Target, a YlxR family protein from Cyanophyceae: MKPQHRRCLSCRKVAPKNEFWRIVRVYPSRQIQLDQGMGRSAYLCPQASCLQAARQKNRLGRALKAPVPDAVYEQLLARLVHSV

Starting nanobody, numbered sequentially: DVQLVESGGGLVQAGGSLRVSCAASGRTSSLHYMGWFRQAPGKEREFVAAIHLLLDITYYADSVKGRFTISRDSAKNTVYLQMNSLKPEDTAVYYCAATREVGPGVHLNQELYAYWGQGTQVTVSS

Computed backbone of the complex, before any changes:
């Protein structure tokens, strides 16, 4: 994979990392947070379909090897609904 | 616009079970939460349960956790509330509600729900 490129966890699209949401399991606390932090990361297209697929298949939990709070999915969806 | 129609209320003995349903019709494609609120005589209306229609995340008031289960038909905009181990304290009018709002805490905030059904009476006898 090219440097600074990542792959969407749901649809597998490869693109520059700034085109994706980043979901991070922060080291060492193992808390899940968005955009910032050091630790194991997963990437999603900022699209409702990719978010829904990730939720339905527990893709974030599997990729991050940790439970992902429901609030994380709600926060990501709110970005789409409240952005213009 | 959105119309909500509840069904399934009635009289049941304590310890019994009841299932109520809520069908949504109209412009439902941008609804985010559907849920249930209840109001007992002389009390404020309170949150019971909700489900996110895209994410299928479920939420429950502490007073009903483990006894009530909210679900939906994935092909329809119909939401079900299975109420088990009913207590006299569960006696209330149960209202279906829906909202286009999304975000943390929205599911339990009745002021953010724009659409309401007429309510269905649930009575639990001791």
């Amino acid at each position: 994979m090219k440097p600074q490129h990542r792959r969407c966890l749901s649809c597998r699209k490869v693109a520059p990392k700034n085109e994706f949401w980043r979901i991070v399991r922060v080291y060492p606390s193992r808390q899940i947070q968005l955009d910032q932090g050091m630790g194991r990361s997963a990437y999603l297209c900022p699209q409702a379909s990719c978010l829904q697929a990730a939720r339905q298949k527990n893709r974030l939990g599997r990729a991050l090897k940790a439970p992902v709070p429901d609030a994380v999915y709600e926060q990501l969806l709110a970005r789409l609904v409240h952005s213009v | 616009d959105v119309q909500l129609v509840e069904s399934g209320g009635g009289l049941v003995q304590a310890g019994g079970s009841l299932r109520v349903s809520c069908a949504a019709s109209g412009r439902t494609s941008s609804l985010h939460y559907m849920g249930w609120f209840r109001q007992a005589p002389g009390k404020e209306r309170e949150f019971v349960a909700a489900i996110h229609l895209l994410l299928d995340i479920t939420y429950y008031a502490d007073s009903v956790k483990g006894r009530f289960t909210i679900s939906r038909d994935s092909a329809k905009n119909t939401v079900y509330l299975q109420m088990n181990s009913l207590k006299p304290e569960d006696t209330a009018v149960y209202y279906c509600a829906a909202t286009r709002e999304v975000g943390p805490g929205v599911h339990l905030n009745q002021e953010l729900y724009a659409y309401w059904g007429q309510g269905t009476q649930v009575t639990v006898s001791s």

Every structure and binding effect described here was predicted by computation, not measured.

## Variant 1

The nanobody mutation A114G left predicted affinity essentially unchanged. Neither alanine nor glycine at this CDR3 position kept in contact with the target, so the methyl group was probably dispensable. The starting design remained the running best.

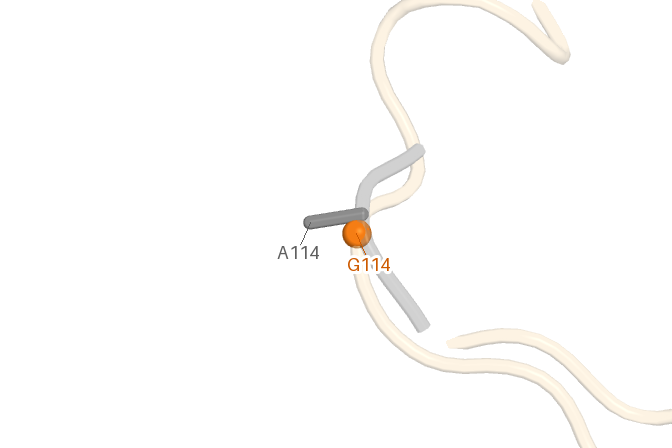
The A114G site, with no target residue near enough to draw; close-ups show old side chains in gray, new ones in orange and target residues in blue. Only one of the repeated predictions is pictured each time, with dashes for its possible hydrogen bonds; the text goes by what most predictions agree on, which may be fewer bonds.

## Variant 2

Together, Y33D, Y59F and P104G were predicted to weaken binding. The binder's Y33 in CDR1 and Y59 in CDR2 had both hydrogen-bonded to target E74, while P104 in CDR3 rested against target Q75. The variant could not be placed reliably, but phenylalanine lacks the bonding hydroxyl, and aspartate may have repelled E74.

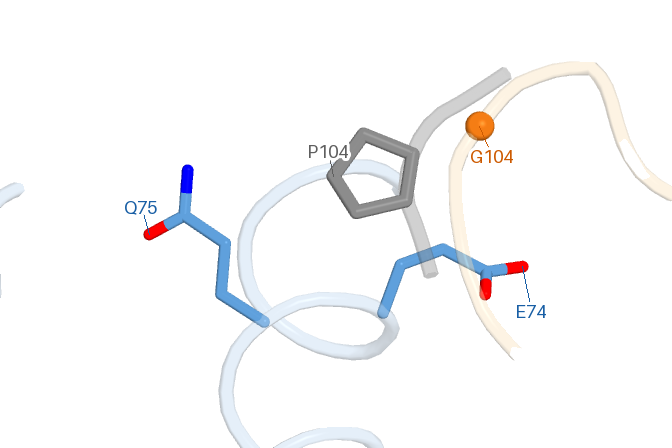
P104G beside target E74 and Q75.

## Variant 3

With L54R, Y59N and G103R, predicted affinity decreased sharply. L54 in CDR2 had leaned on target Q52 and L77, and G103 in CDR3 had grazed target E74 and A78. No dependable arrangement emerged. Arginine plausibly suited the leucine's partly nonpolar site poorly, and asparagine may have fallen short of E74.

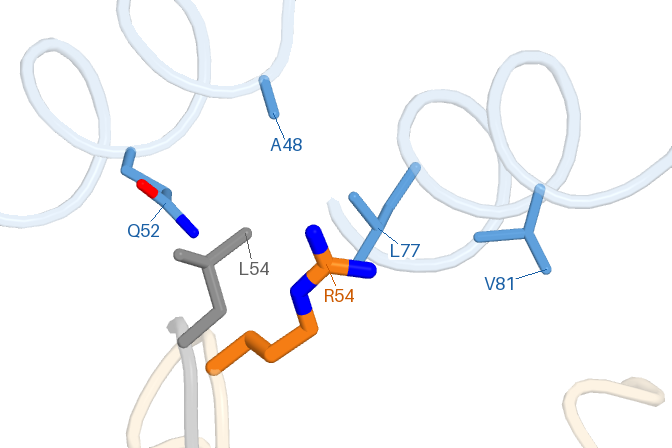
L54R with target A48, Q52, L77 and V81.

## Variant 4

L54H, I57R and G103F were predicted to be very damaging as a set. I57 in CDR2 had lain against target R55 and D70. The new geometry was uncertain, though the mutations made two hydrophobic contact residues polar and could have put a positive charge beside R55.

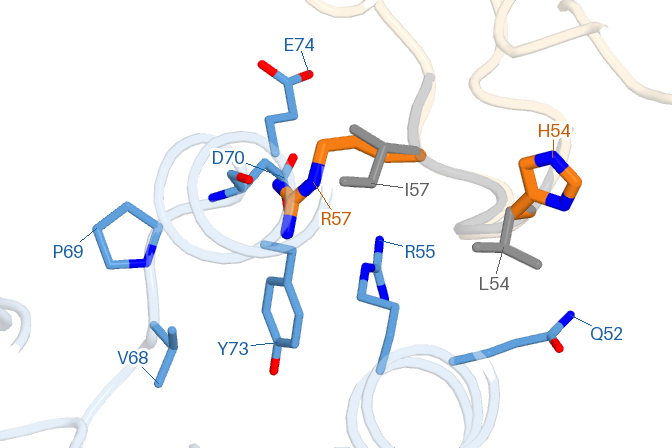
L54H and I57R overlaid on the earlier pose, near target Q52, R55 and D70.

## Variant 5

Pairing H52W with L54I was predicted to weaken binding greatly. Both original CDR2 residues had touched target L77, and the variant's placement was unresolved. Tryptophan may have been too bulky, or isoleucine, which branches closer to the backbone than leucine, may have fitted badly.

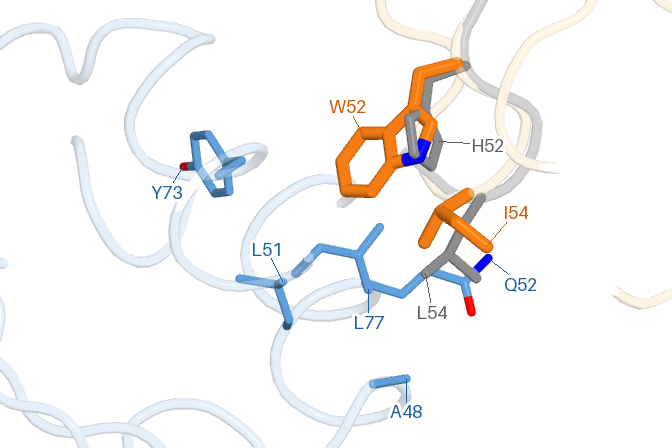
H52W and L54I overlaid on the earlier pose, near target Q52, Y73 and L77.

## Variant 6

L54R and P104N brought a large decrease in predicted affinity. No trustworthy structure resulted, but both replaced nonpolar side chains with polar ones, possibly costing the leucine's contacts with target Q52 and L77 and the proline's with target Q75.

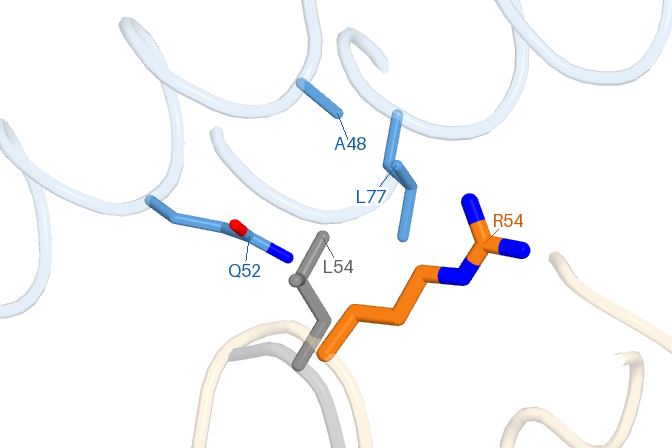
L54R among target A48, Q52 and L77.

## Variant 7

H32Y, in CDR1, was predicted to strengthen binding. Histidine had only brushed target L77 and V81, whereas tyrosine settled against both, its larger ring probably covering this hydrophobic patch better. Elsewhere, binder V102 gained contact with target H82, while binder H52, L55 and V102 eased away from L77. This variant became the running best.

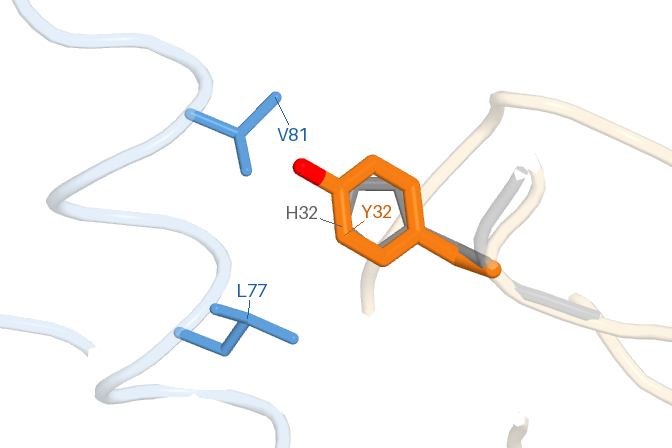
H32Y beside target L77 and V81.

## Variant 8

Adding D56E and V102Y was predicted to be severely damaging. D56 in CDR2 had scarcely reached target R55, but V102 in CDR3 had nestled against target A78, V81 and H82. Tyrosine may have overfilled that space, although the complex was too uncertain to show it.

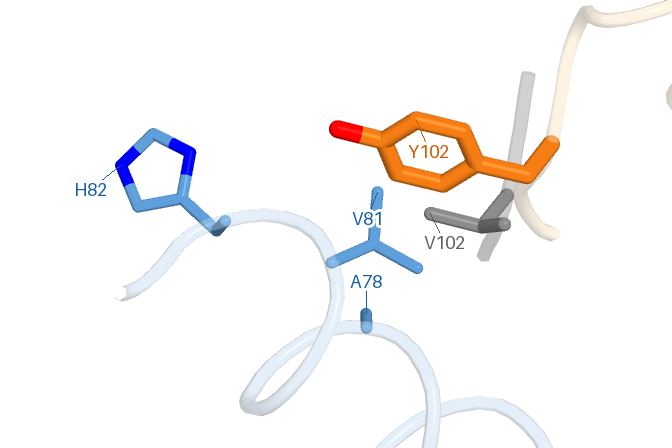
V102Y with target A78, V81 and H82.

## Variant 9

With H52V and N109R, predicted affinity increased. Like the histidine, V52 only skimmed target L77, now also grazing E74, and position 109 in CDR3 held no lasting contact before or after. Binder L55 and V102 regained L77, while L54 lost it and V102 lost target H82. The smaller valine may have let its neighbors resettle, but neither mutation was tested alone. Both joined H32Y in the running best.

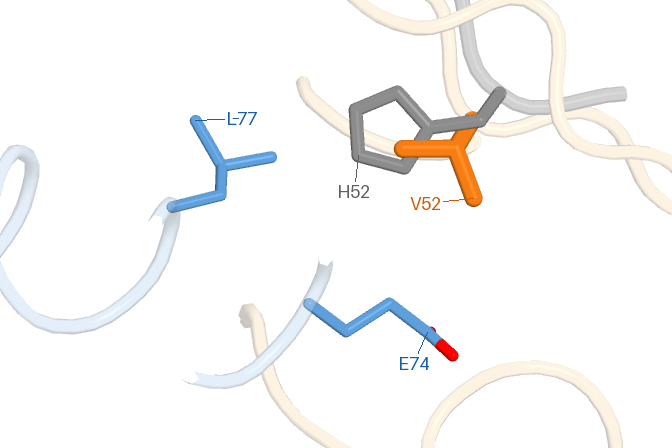
H52V near target E74 and L77.

## Variant 10

The combination of L54S, I57E and P104I was predicted to weaken binding substantially. L54's backbone had hydrogen-bonded to target Q52, I57 had met target R55 and D70, and P104 by now touched target A71, E74 and Q75. The new contacts could not be established. Serine offers little nonpolar surface, and glutamate may have been repelled by D70.

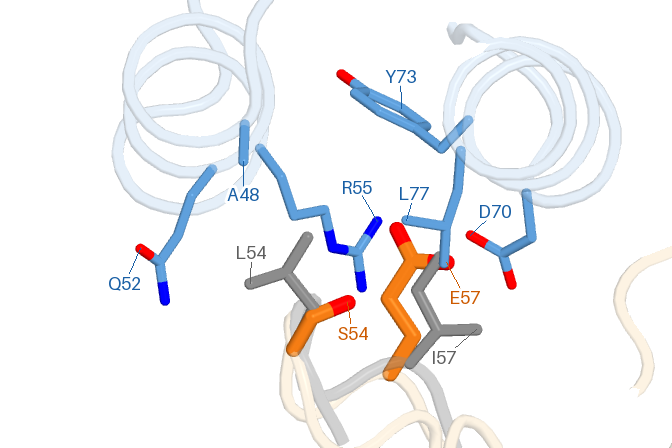
L54S and I57E overlaid on the earlier pose, near target Q52, R55, D70 and L77.

## Variant 11

L55F and I57V, both in CDR2, decreased predicted affinity steeply. Phenylalanine kept the leucine's contacts with target L51, R55, Y73 and L77 and added Q52, and binder L54 regained L77. The shorter valine retained target D70 but lost R55. That loss, or a strained fit of the ring, may have outweighed the added contacts.

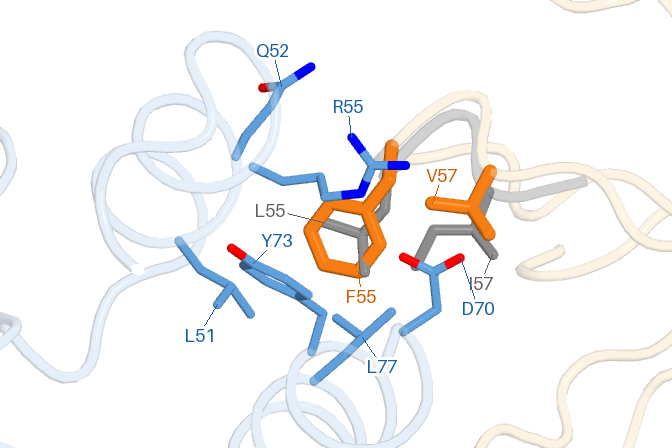
L55F and I57V with target L51, Q52, R55, D70, Y73 and L77.

## Variant 12

R100E was predicted to be tolerated, with little change in binding. Neither side chain at this CDR3 position engaged the target consistently, which probably explains why reversing the charge mattered so little. The running best kept arginine.

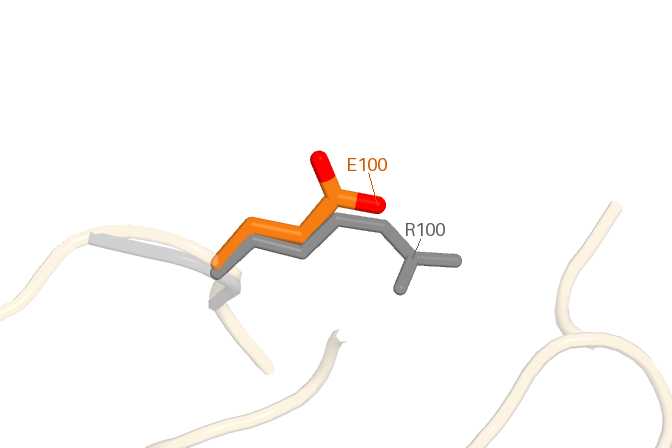
R100E, with no target residue close enough to draw.

## Variant 13

Y32H, G103I and L108S were together predicted to be advantageous. The restored histidine touched target V81, as tyrosine had in the running best. In CDR3, position 103 lost its faint contact with target E74, position 108 still had no stable partner, and P104 withdrew from target A71, E74 and Q75. These contacts did not explain the gain. All three mutations were carried into the running best.

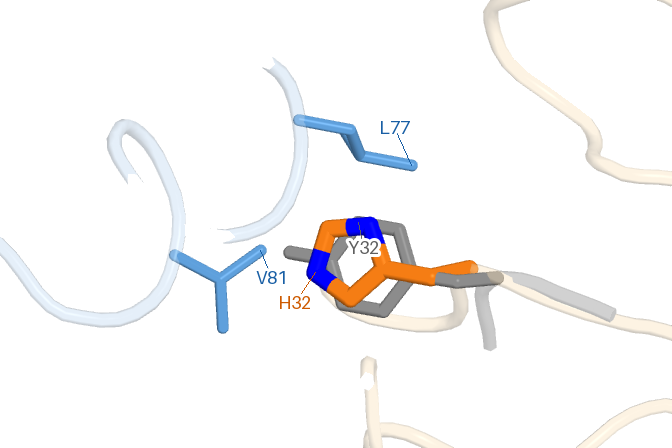
Y32H beside target L77 and V81.

## Variant 14

After L54P and R100I, predicted affinity decreased greatly. Proline kept the backbone hydrogen bond to target Q52 and contact with L77, but lost A48. Position 100 still just grazed target V81. Binder H32, L55 and P104 gained contacts with target L77, Q52 and E74 respectively, yet L55 lost a backbone hydrogen bond to target R55. Proline's rigid ring may have distorted CDR2.

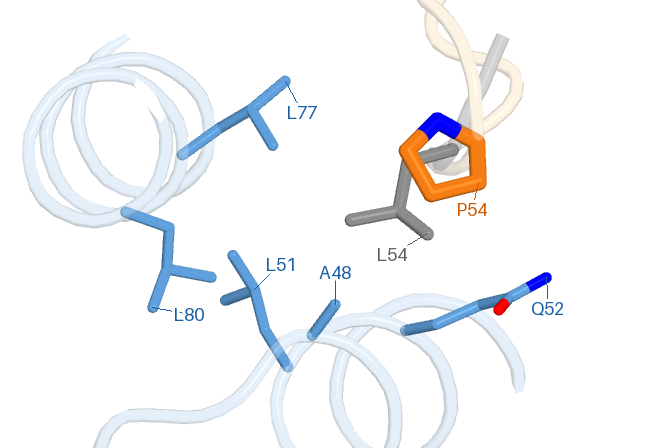
L54P with target A48, L51, Q52, L77 and L80.

## Variant 15

L55M, D56S and V102D were predicted to weaken binding severely. L55 had sat among target L51, R55, Y73 and L77, and V102 against target L77, A78 and V81, while D56 was peripheral. No reliable complex was found. Burying aspartate's charge in the valine's hydrophobic site would be costly, and flexible methionine may have added to the penalty.

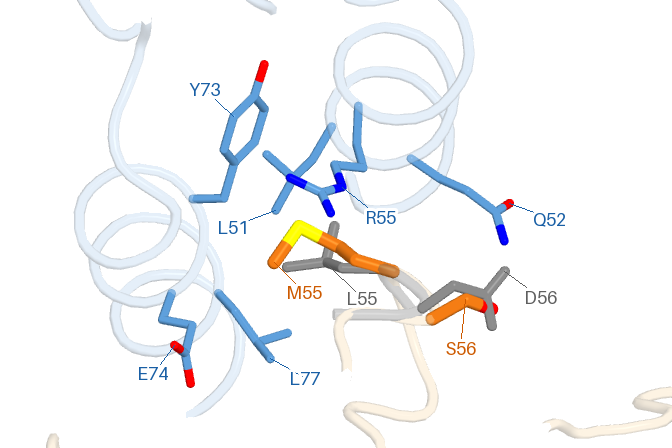
L55M and D56S overlaid on the earlier pose, near target L51, R55, Y73 and L77.

## Variant 16

Introducing V52N, I57N and R100Y was predicted to be highly damaging. N57 stayed against target D70 and traded the isoleucine's nonpolar contact with R55 for a hydrogen bond. N52 only brushed target L77, and position 100 lost its light touch on V81. The hydrogen bonds from binder Y33 to target E74 and from the L55 backbone to target R55 disappeared, and the new bond apparently could not compensate.

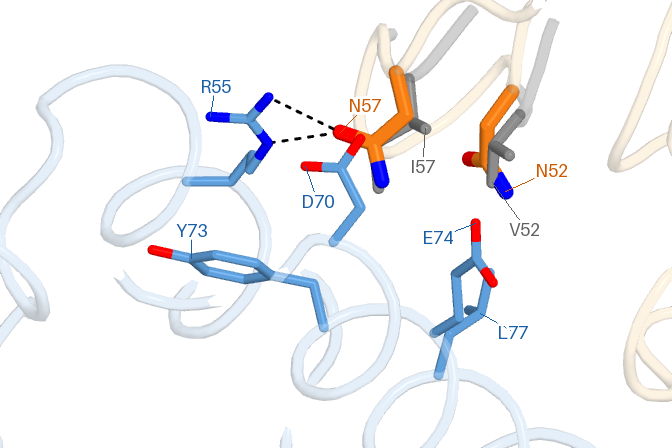
I57N and V52N with target R55, D70, Y73, E74 and L77.

## What this target wants

The overall best was variant 13, with far higher predicted affinity than the start. It carried H52V, G103I, L108S and N109R, with position 32 back at histidine.

Its sequence: DVQLVESGGGLVQAGGSLRVSCAASGRTSSLHYMGWFRQAPGKEREFVAAIVLLLDITYYADSVKGRFTISRDSAKNTVYLQMNSLKPEDTAVYYCAATREVIPGVHSRQELYAYWGQGTQVTVSS

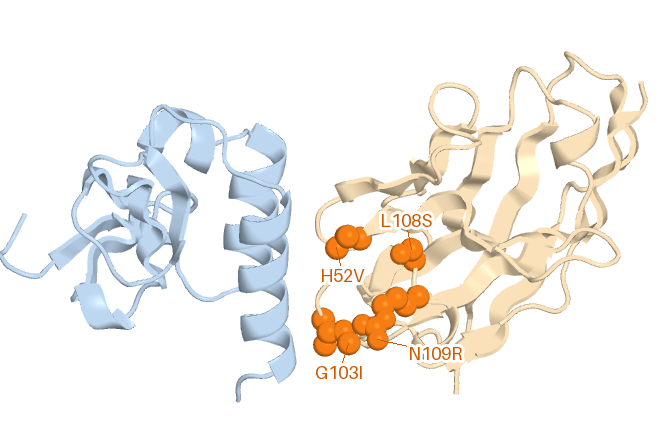
The final complex, with the target pale blue, the binder pale orange and side chains that differ from the start as orange spheres.

The predictions favored aliphatic side chains against the target's helices: binder L54 on target A48, Q52 and L77; L55 among target L51, R55, Y73 and L77; I57 against target R55 and D70; and V102 on target L77, A78 and V81. Binder Y33 and Y59 supplied hydrogen bonds to target E74, and the backbones of L54 and L55 bonded to target Q52 and R55. Binder position 32 accepted either histidine or tyrosine beside target V81.

The mutations that lasted all lay at the rim of the interface or away from it. Every variant altering binder 54, 55, 57 or 102 had much weaker predicted binding, even with conservative replacements, although none of those mutations was tested alone. The predictions therefore favored preserving those shapes and the tyrosine pair, and avoiding charge, polarity, rings or proline in that aliphatic core.